# Substitutions in an antibody Fv against HPr

The target was HPr from Bacillota, a small phosphocarrier protein of the bacterial sugar phosphotransferase system. The binder was an antibody variable fragment (Fv).

Target sequence: MVSKKFVIENEQGLHMRPAGVLAKAVTKFESDVTIVYEDKKINAKSLLNIIGACIKCGSEIELVCEGPDEEAALAHATELIESGLGE

Starting design: VH: QVQLQESGAGLVKPSETLSLTCGVAGGSGSISIDSWIRQPPGKGLEWIGEILDGIIINYNPSLKSRVTISVDTSKSQFSLKLSSVTAADTAVYYCARTEITDDLDFVFHYWGQGTLVTVSS VL: DIQMTQSPSILSASVGDRVTITCRASQSVYRDLAWYQQKPGKAPTLVIYDASNLKSGVPSRFSGTESGTEFTLTISSLQPDDFATYYCQQSYKYPHTFGQGTKLEIK

Folding the sequences together gives this model.
């Protein structure tokens, strides 16, 4: 199990488009990918779950990856989050 | 089934404002992205902008200073205004809808039939 | 902006031919690439999404592949209904952009 914390810098938060970029980035990995936000556990492979969490600009999240490719999943998601999730 | 229909004036004078409305039928309760796309005669497609779930609006930077996209949820409509038009704005204008699901395909699932707007004296 | 460059601009082919259309992105768009078909006087219709996935109802003679920033649409045995203009489109990064189009004509 590996994890990393991020502050969401997207102006409208982790809304539809950046949420979609993140979900698509992690869907290809076998590992479970979970967003931990305000004691909620959100399936990072589900766009609808991410949107429903209403994660705002400036929020801290923890991305938790657990499985056979957990390090690759976290590295790829980190690349996309730090690149602005298409924004 | 979602159906989209563009409406508005087909002829606009230079320097005036192009104004179109897209009526949407059949897509109740879905999270969606509503978009405007244009195609000059004999040329390719250009994304104009979008409304995400009726709330967040994004514009193509090339048009941002002249474009306004808005929504009227009570009429199931969204609209395009493009100010200060020139002959270069002559195009077929399409509205389009993207339905948001866990299939993660951010594509234009539904298109209107398109409406030609000509900018001419 | 991410430029999408299609080649060729015009492709002449006969019924039964195998044809390939290429689209290159100026930077990575990952798998956020769609192919649309457009017939004269009509709106575009989706053929391929996520670089390689067929839209439901699209004939299996259509396929999409990717390698890095290069994407390919292939029609394995061209049918009369397939003569149209084809556009690639990236939805990874704002603003969303289309290729300039490839017109597939009867030879």
């Amino acid at each position: 199990m590996v994890s990393k914390k991020f502050v969401i810098e997207n102006e409208q938060g982790l809304h539809m488009r950046p949420a979609g970029v993140l979900a698509k980035a992690v869907t290809k990995f076998e590992s479970d990918v979970t967003i931990v936000y305000e004691d909620k556990k959100i399936n990072a492979k589900s766009l609808l779950n991410i949107i429903g969490a209403c994660i705002k600009c400036g929020s801290e999240i923890e991305l938790v990856c657990e499985g056979p490719d957990e390090e690759a999943a976290l590295a790829h998601a980190t690349e996309l989050i730090e690149s602005g999730l298409g924004e | 089934q979602v159906q989209l229909q563009e409406s508005g004036a087909g002829l606009v004078k230079p320097s005036e404002t192009l104004s179109l409305t897209c009526g949407v039928a059949g897509g109740s309760g879905s999270i969606s992205i509503d978009s405007w796309i244009r195609q000059p005669p004999g040329k390719g497609l250009e994304w104009i902008g979008e409304i995400l779930d009726g709330i967040i609006i994004n514009y193509n930077p090339s048009l941002k200073s002249r474009v306004t996209i808005s929504v009227d949820t009570s009429k199931s409509q969204f609209s395009l205004k493009l100010s200060s038009v020139t002959a270069a704005d002559t195009a077929v204008y399409y509205c389009a809808r993207t339905e948001i699901t866990d299939d993660l395909d951010f594509v234009f699932h539904y298109w209107g039939q398109g409406t030609l707007v000509t900018v001419s004296s | 902006d991410i430029q999408m460059t299609q080649s060729p601009s015009i492709l002449s082919a006969s019924v039964g031919d195998r044809v390939t259309i290429t689209c290159r992105a100026s930077q990575s768009v990952y798998r956020d690439l769609a192919w649309y078909q457009q017939k004269p006087g009509k709106a575009p219709t989706l053929v391929i999404y996520d670089a390689s996935n067929l839209k439901s109802g699209v004939p299996s003679r259509f396929s999409g592949t990717e390698s890095g920033t290069e994407f390919t649409l292939t029609i394995s045995s061209l049918q009369p209904d397939d003569f149209a203009t084809y556009y690639c489109q990236q939805s990874y990064k704002y603003p969303h952009t289309f290729g300039q189009g490839t017109k597939l004509e009867i030879k």

The site on HPr comprised a helical stretch from M16 to T27, neighbouring helical patches around L47 and L80, and loop residues Q12, H15, G86 and E87. Numbering runs sequentially along each chain and follows no antibody scheme. All structures and binding outcomes here were computer predictions, not measurements.

## Variant 1: heavy-chain E50D

In the starting design, heavy-chain E50 in CDR-H2 formed a salt bridge with HPr R17. The predicted call on E50D: far worse.

The aspartate made no stable contact, and the Fv sat differently on HPr. Aspartate keeps the charge but is one methylene shorter, so reach was probably the problem.

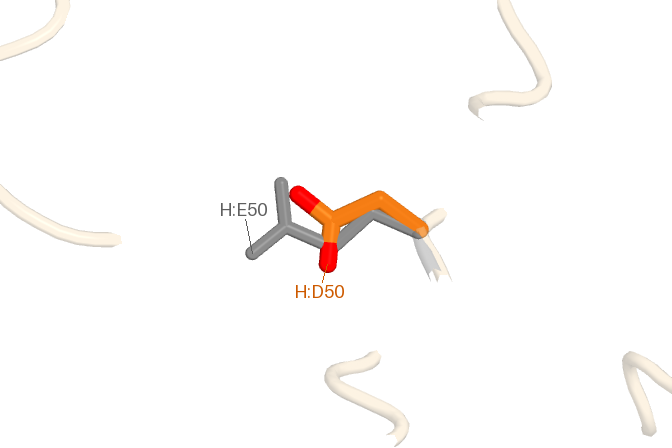
Heavy-chain E50D, with the old binder laid onto the new pose, the old side chain gray and the new one orange; HPr residues, blue in other close-ups, are too distant to be drawn. Here and below, any dashes link polar atoms that lie close in one sampled model; only those that persist from model to model count as bonds in the text.

## Variant 2: heavy-chain I33L

Heavy-chain I33 in CDR-H1 rested against HPr M16. Probably, I33L left the Fv binding far less tightly.

No reliable binding arrangement emerged, so contacts could not explain the loss. Moving the side chain's branch point may have disturbed the packing in these particular surroundings.

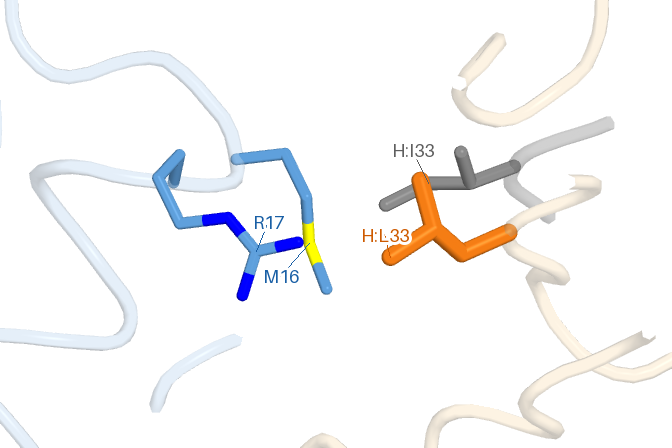
Heavy-chain I33L with HPr M16 and R17.

## Variant 3: heavy-chain D102N / light-chain Y92R

Heavy-chain D102 in CDR-H3 touched HPr S46 and L48, and hydrogen-bonded to S46 and the backbone of L47 and L48. Light-chain Y92 in CDR-L3 lay against HPr V21, L80 and G86. Against the running best, D102N/Y92R likely lost on binding by a wide margin.

The Fv could not be placed with confidence. Asparagine may have accepted backbone hydrogen bonds less well, or arginine may have suited the nonpolar patch poorly.

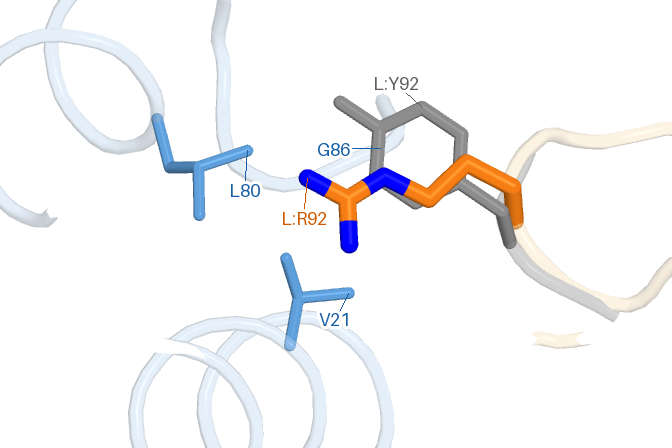
Light-chain Y92R, laid onto the earlier design's pose, with HPr V21, L80 and G86.

## Variant 4: heavy-chain D102M/L104F

Methionine replaced the hydrogen-bonding heavy-chain D102. Phenylalanine replaced heavy-chain L104, which contacted HPr A23, K24, T27 and L47 and hydrogen-bonded to K24 through its own backbone. Relative to the running best, D102M/L104F was likely very detrimental to binding.

The complex was too uncertain to interpret. Lost polar bonds and added aromatic bulk were both plausible causes.

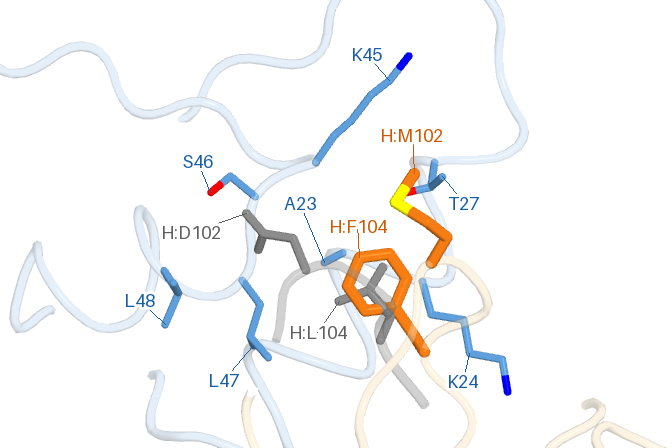
Heavy-chain D102M/L104F with HPr A23, K24, T27 and K45 to L48.

## Variant 5: heavy-chain I33F/I100M

Heavy-chain I33 and I100 both touched HPr M16, and the latter, in CDR-H3, also reached HPr L47. The predicted call on I33F/I100M: far worse.

No dependable pose was found. Both replacements were hydrophobic, suggesting that side-chain shape mattered around HPr M16.

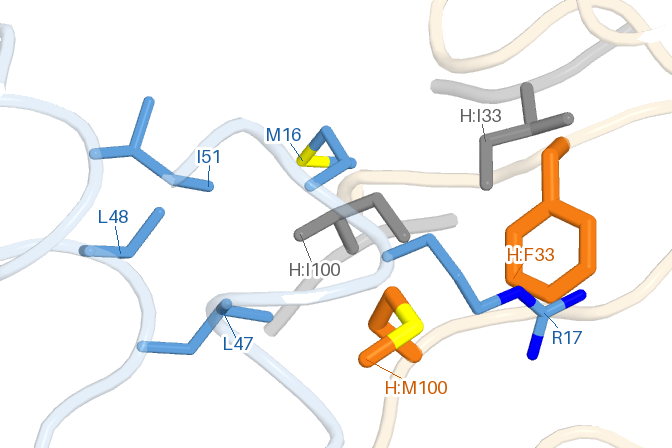
Heavy-chain I33F/I100M with HPr M16, R17, L47, L48 and I51.

## Variant 6: heavy-chain F106N / light-chain Y30L

Heavy-chain F106 in CDR-H3 covered HPr M16, R17, G20 and L47. Light-chain Y30 in CDR-L1 met HPr H76 and L80 and hydrogen-bonded to E79. Probably, F106N/Y30L left the Fv binding much less tightly.

Its placement was uncertain, and losing either ring could have removed important packing. The starting design remained the running best.

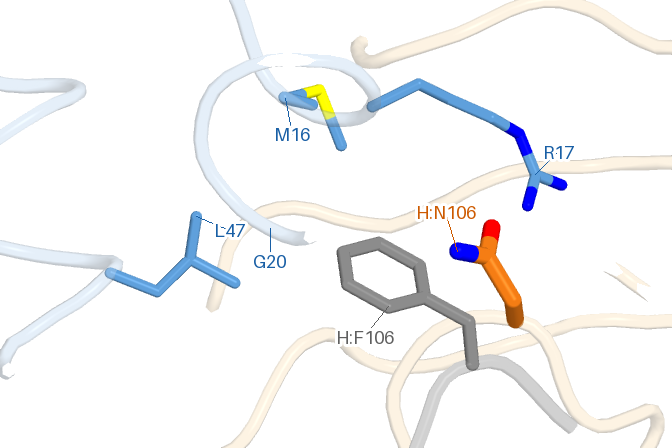
Heavy-chain F106N, laid onto the earlier design's pose, with HPr M16, R17, G20 and L47.

## Variant 7: heavy-chain L52Q / light-chain H96F

Heavy-chain L52 in CDR-H2 touched HPr M16 and R17, while light-chain H96 in CDR-L3 lay against that arginine and hydrogen-bonded to it. Against the running best, L52Q/H96F likely won on binding, and both substitutions were carried forward.

The glutamine kept contact only with HPr M16, and the phenylalanine met HPr R17 without a hydrogen bond. An aromatic face can pair well with arginine's flat, charged group, which may have helped, though neither substitution was tested alone.

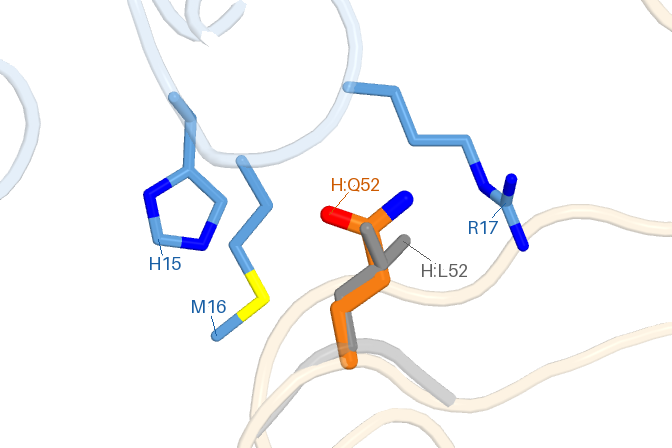
Heavy-chain L52Q with HPr H15, M16 and R17.

## Variant 8: light-chain N53S/Y92F

Light-chain N53 in CDR-L2 had no lasting contact, and light-chain Y92 now touched HPr V21 and G86. Relative to the running best, N53S/Y92F was likely neutral for binding, and it was not kept.

The serine likewise found no partner, while the phenylalanine met HPr V21 and L80. The tyrosine's hydroxyl therefore seemed dispensable on this nonpolar patch.

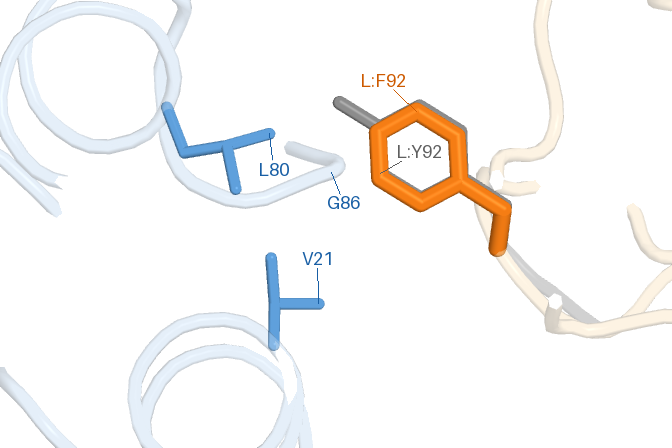
Light-chain Y92F with HPr V21, L80 and G86.

## Variant 9: heavy-chain I55G

Heavy-chain I55 in CDR-H2 made no consistent contact with HPr. The predicted call on I55G: better, making it the running best.

The glycine made none either, but light-chain Y94 regained a backbone hydrogen bond to HPr G86 seen in the starting design, and heavy-chain D53 left HPr M16. The benefit was presumably indirect, perhaps because glycine let the loop relax.

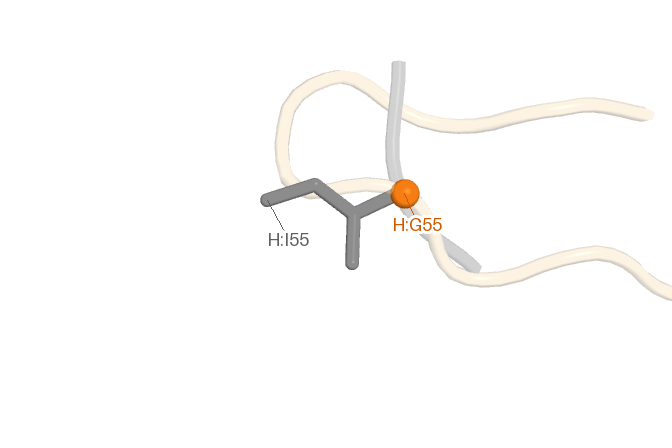
Heavy-chain I55G, with no HPr residue close enough to be drawn.

## Variant 10: light-chain F96Y

Light-chain F96 rested on HPr R17, and tyrosine added one hydroxyl to its ring. Relative to the running best, F96Y was likely highly detrimental to binding.

The ring still met HPr R17, but the arginine lost its salt bridge with heavy-chain E50 and its contact with heavy-chain I33, bonding instead to the backbone of light-chain S91 and Y92. Light-chain Y92 also left HPr G86. The hydroxyl may have crowded the arginine's pocket.

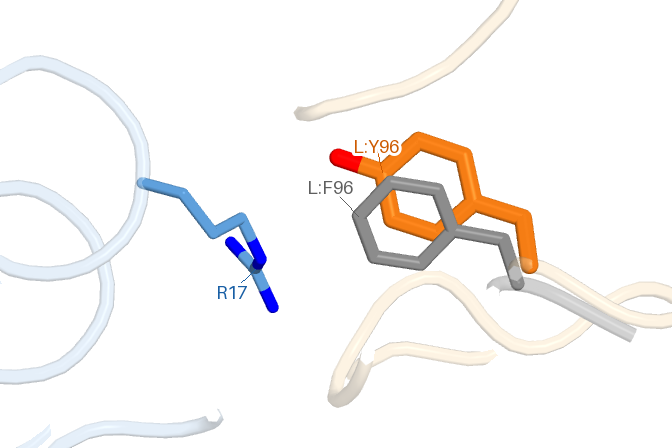
Light-chain F96Y with HPr R17.

## Variant 11: heavy-chain Q52V / light-chain Y94D

Heavy-chain Q52 touched HPr M16 and by now hydrogen-bonded to H15. Light-chain Y94 in CDR-L3 contacted HPr R17 and E87, besides its backbone bond to G86. Probably, Q52V/Y94D left the Fv binding less tightly.

The valine kept only HPr M16 and the aspartate only the backbone bond, while heavy-chain I100 and F106 both lost HPr L47. The missing hydrogen bond, the thinner packing or both could have been responsible.

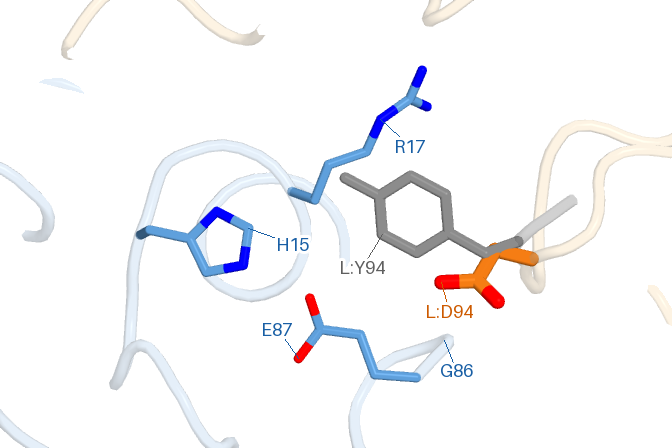
Light-chain Y94D with HPr H15, R17, G86 and E87.

## Variant 12: heavy-chain D102E/V107I

By this stage heavy-chain D102 only grazed HPr L48, and heavy-chain V107, also in CDR-H3, had no stable contact. Against the running best, D102E/V107I likely tied on binding, and it was set aside.

Neither new side chain engaged HPr. HPr R17 again traded heavy-chain E50 and I33 for the light-chain backbone, and heavy-chain Q52 lost its bond to HPr H15. A new salt bridge between heavy-chain D105 and HPr K24 may have compensated. The tie suggested that the arginine's shift alone did not explain variant 10.

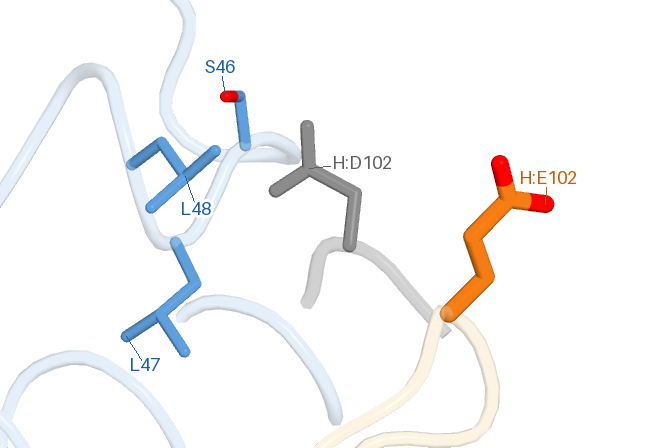
Heavy-chain D102E with HPr S46, L47 and L48.

## Variant 13: heavy-chain L104Y / light-chain Y94K

Heavy-chain L104 sat against HPr A23, K24 and L47, and light-chain Y94 engaged HPr R17, G86 and E87. Relative to the running best, L104Y/Y94K was likely detrimental to binding.

The new tyrosine kept the leucine's contacts, adding HPr T27 and a hydrogen bond to the backbone of HPr K45. The lysine, however, merely brushed HPr G86. Heavy-chain I33 also lost HPr R17, and heavy-chain Q52 its bond to HPr H15. These losses may have outweighed the gains, but the two substitutions' effects could not be separated.

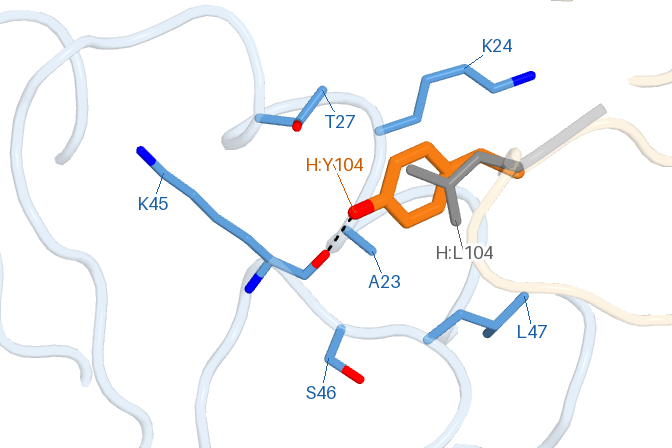
Heavy-chain L104Y with HPr A23, K24, T27, K45, S46 and L47.

## Variant 14: heavy-chain I33L / light-chain A51V

Heavy-chain I33 now contacted HPr M16 and R17, whereas light-chain A51 in CDR-L2 had no regular partner on HPr. Probably, I33L/A51V left the Fv binding more tightly, and both substitutions joined the running best.

The leucine touched only HPr M16, and the valine stayed unengaged. Heavy-chain I31 gained HPr L48, while heavy-chain I100 lost HPr M16 and heavy-chain F106 lost HPr L47. These contacts offered no clear explanation. Since I33L alone had fared badly in variant 2, either the intervening substitutions or A51V presumably made the difference.

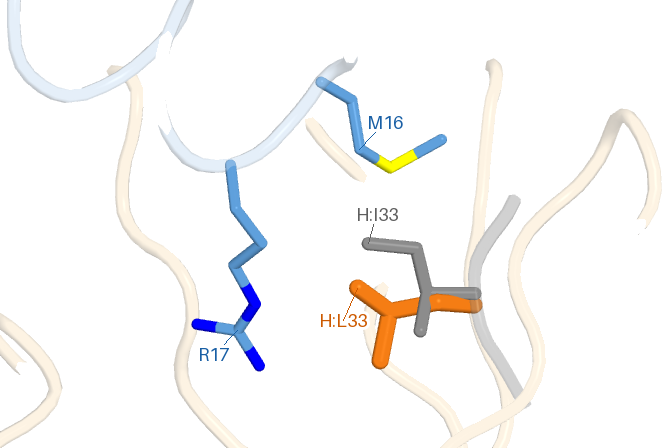
Heavy-chain I33L with HPr M16 and R17.

## Variant 15: heavy-chain I56N / light-chain F96W

Heavy-chain I56 in CDR-H2 lay against HPr Q12 and H15, and light-chain F96 against HPr R17. Compared with the running best, I56N/F96W likely lost heavily on binding.

The asparagine retained both partners, but the tryptophan scarcely reached HPr R17, and light-chain Y92 lost HPr G86. The larger ring may have fitted poorly, although a cost from the more polar asparagine could not be excluded.

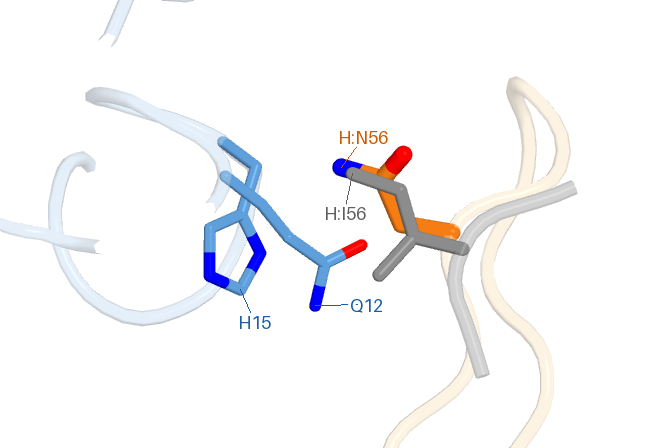
Heavy-chain I56N with HPr Q12 and H15.

## Variant 16: heavy-chain L104E / light-chain Y94W

Heavy-chain L104 still contacted HPr A23, K24 and L47, and light-chain Y94 held its backbone bond to HPr G86. Relative to the running best, L104E/Y94W was likely very detrimental to binding.

The glutamate made no lasting contact, and the tryptophan only skimmed HPr G86. Heavy-chain D102 recovered bonds to HPr S46 and L47, while heavy-chain I31 lost HPr L48. A charge on a largely nonpolar patch, the lost backbone bond or both may have been responsible.

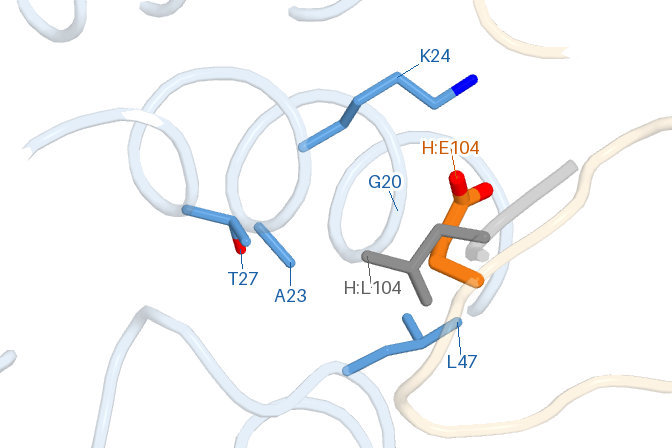
Heavy-chain L104E with HPr G20, A23, K24, T27 and L47.

## The resulting design

The overall best was variant 14, carrying heavy-chain I33L/L52Q/I55G and light-chain A51V/H96F. It was predicted to bind far better than the starting design, with a confidently modelled interface.

Final design: VH: QVQLQESGAGLVKPSETLSLTCGVAGGSGSISLDSWIRQPPGKGLEWIGEIQDGGIINYNPSLKSRVTISVDTSKSQFSLKLSSVTAADTAVYYCARTEITDDLDFVFHYWGQGTLVTVSS VL: DIQMTQSPSILSASVGDRVTITCRASQSVYRDLAWYQQKPGKAPTLVIYDVSNLKSGVPSRFSGTESGTEFTLTISSLQPDDFATYYCQQSYKYPFTFGQGTKLEIK

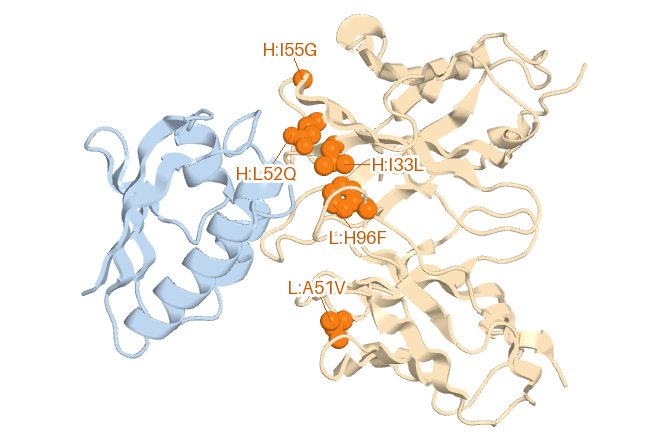
The whole final complex, with HPr pale blue, the Fv pale orange and side chains that differ from the start as orange spheres.

## What HPr wants from a binder

The predictions favoured close packing around HPr M16 and R17. Heavy-chain L33, Q52 and F106 surrounded the methionine, with the glutamine also hydrogen-bonding to HPr H15. The arginine was best served by glutamate at heavy-chain 50 and phenylalanine at light-chain 96. Glycine was preferred to isoleucine at heavy-chain 55, despite making no contact.

Elsewhere, the favoured design placed aliphatic heavy-chain I31, I100 and L104 across HPr A23, L47 and L48, and paired acidic light-chain D32 and D50 with HPr K24. Aromatic light-chain Y30 and Y92 covered the patch around HPr L80, with phenylalanine apparently acceptable at 92, and the backbone of light-chain Y94 bonded to HPr G86.

The predictions argued most directly against shortening heavy-chain E50 or adding a hydroxyl to light-chain F96. On evidence from paired substitutions only, they also discouraged tryptophan at light-chain 96 and replacing heavy-chain L104, heavy-chain F106 or light-chain Y94. They favoured leucine at heavy-chain 33 only alongside other changes, so a substitution rejected in one background may deserve a second look in another.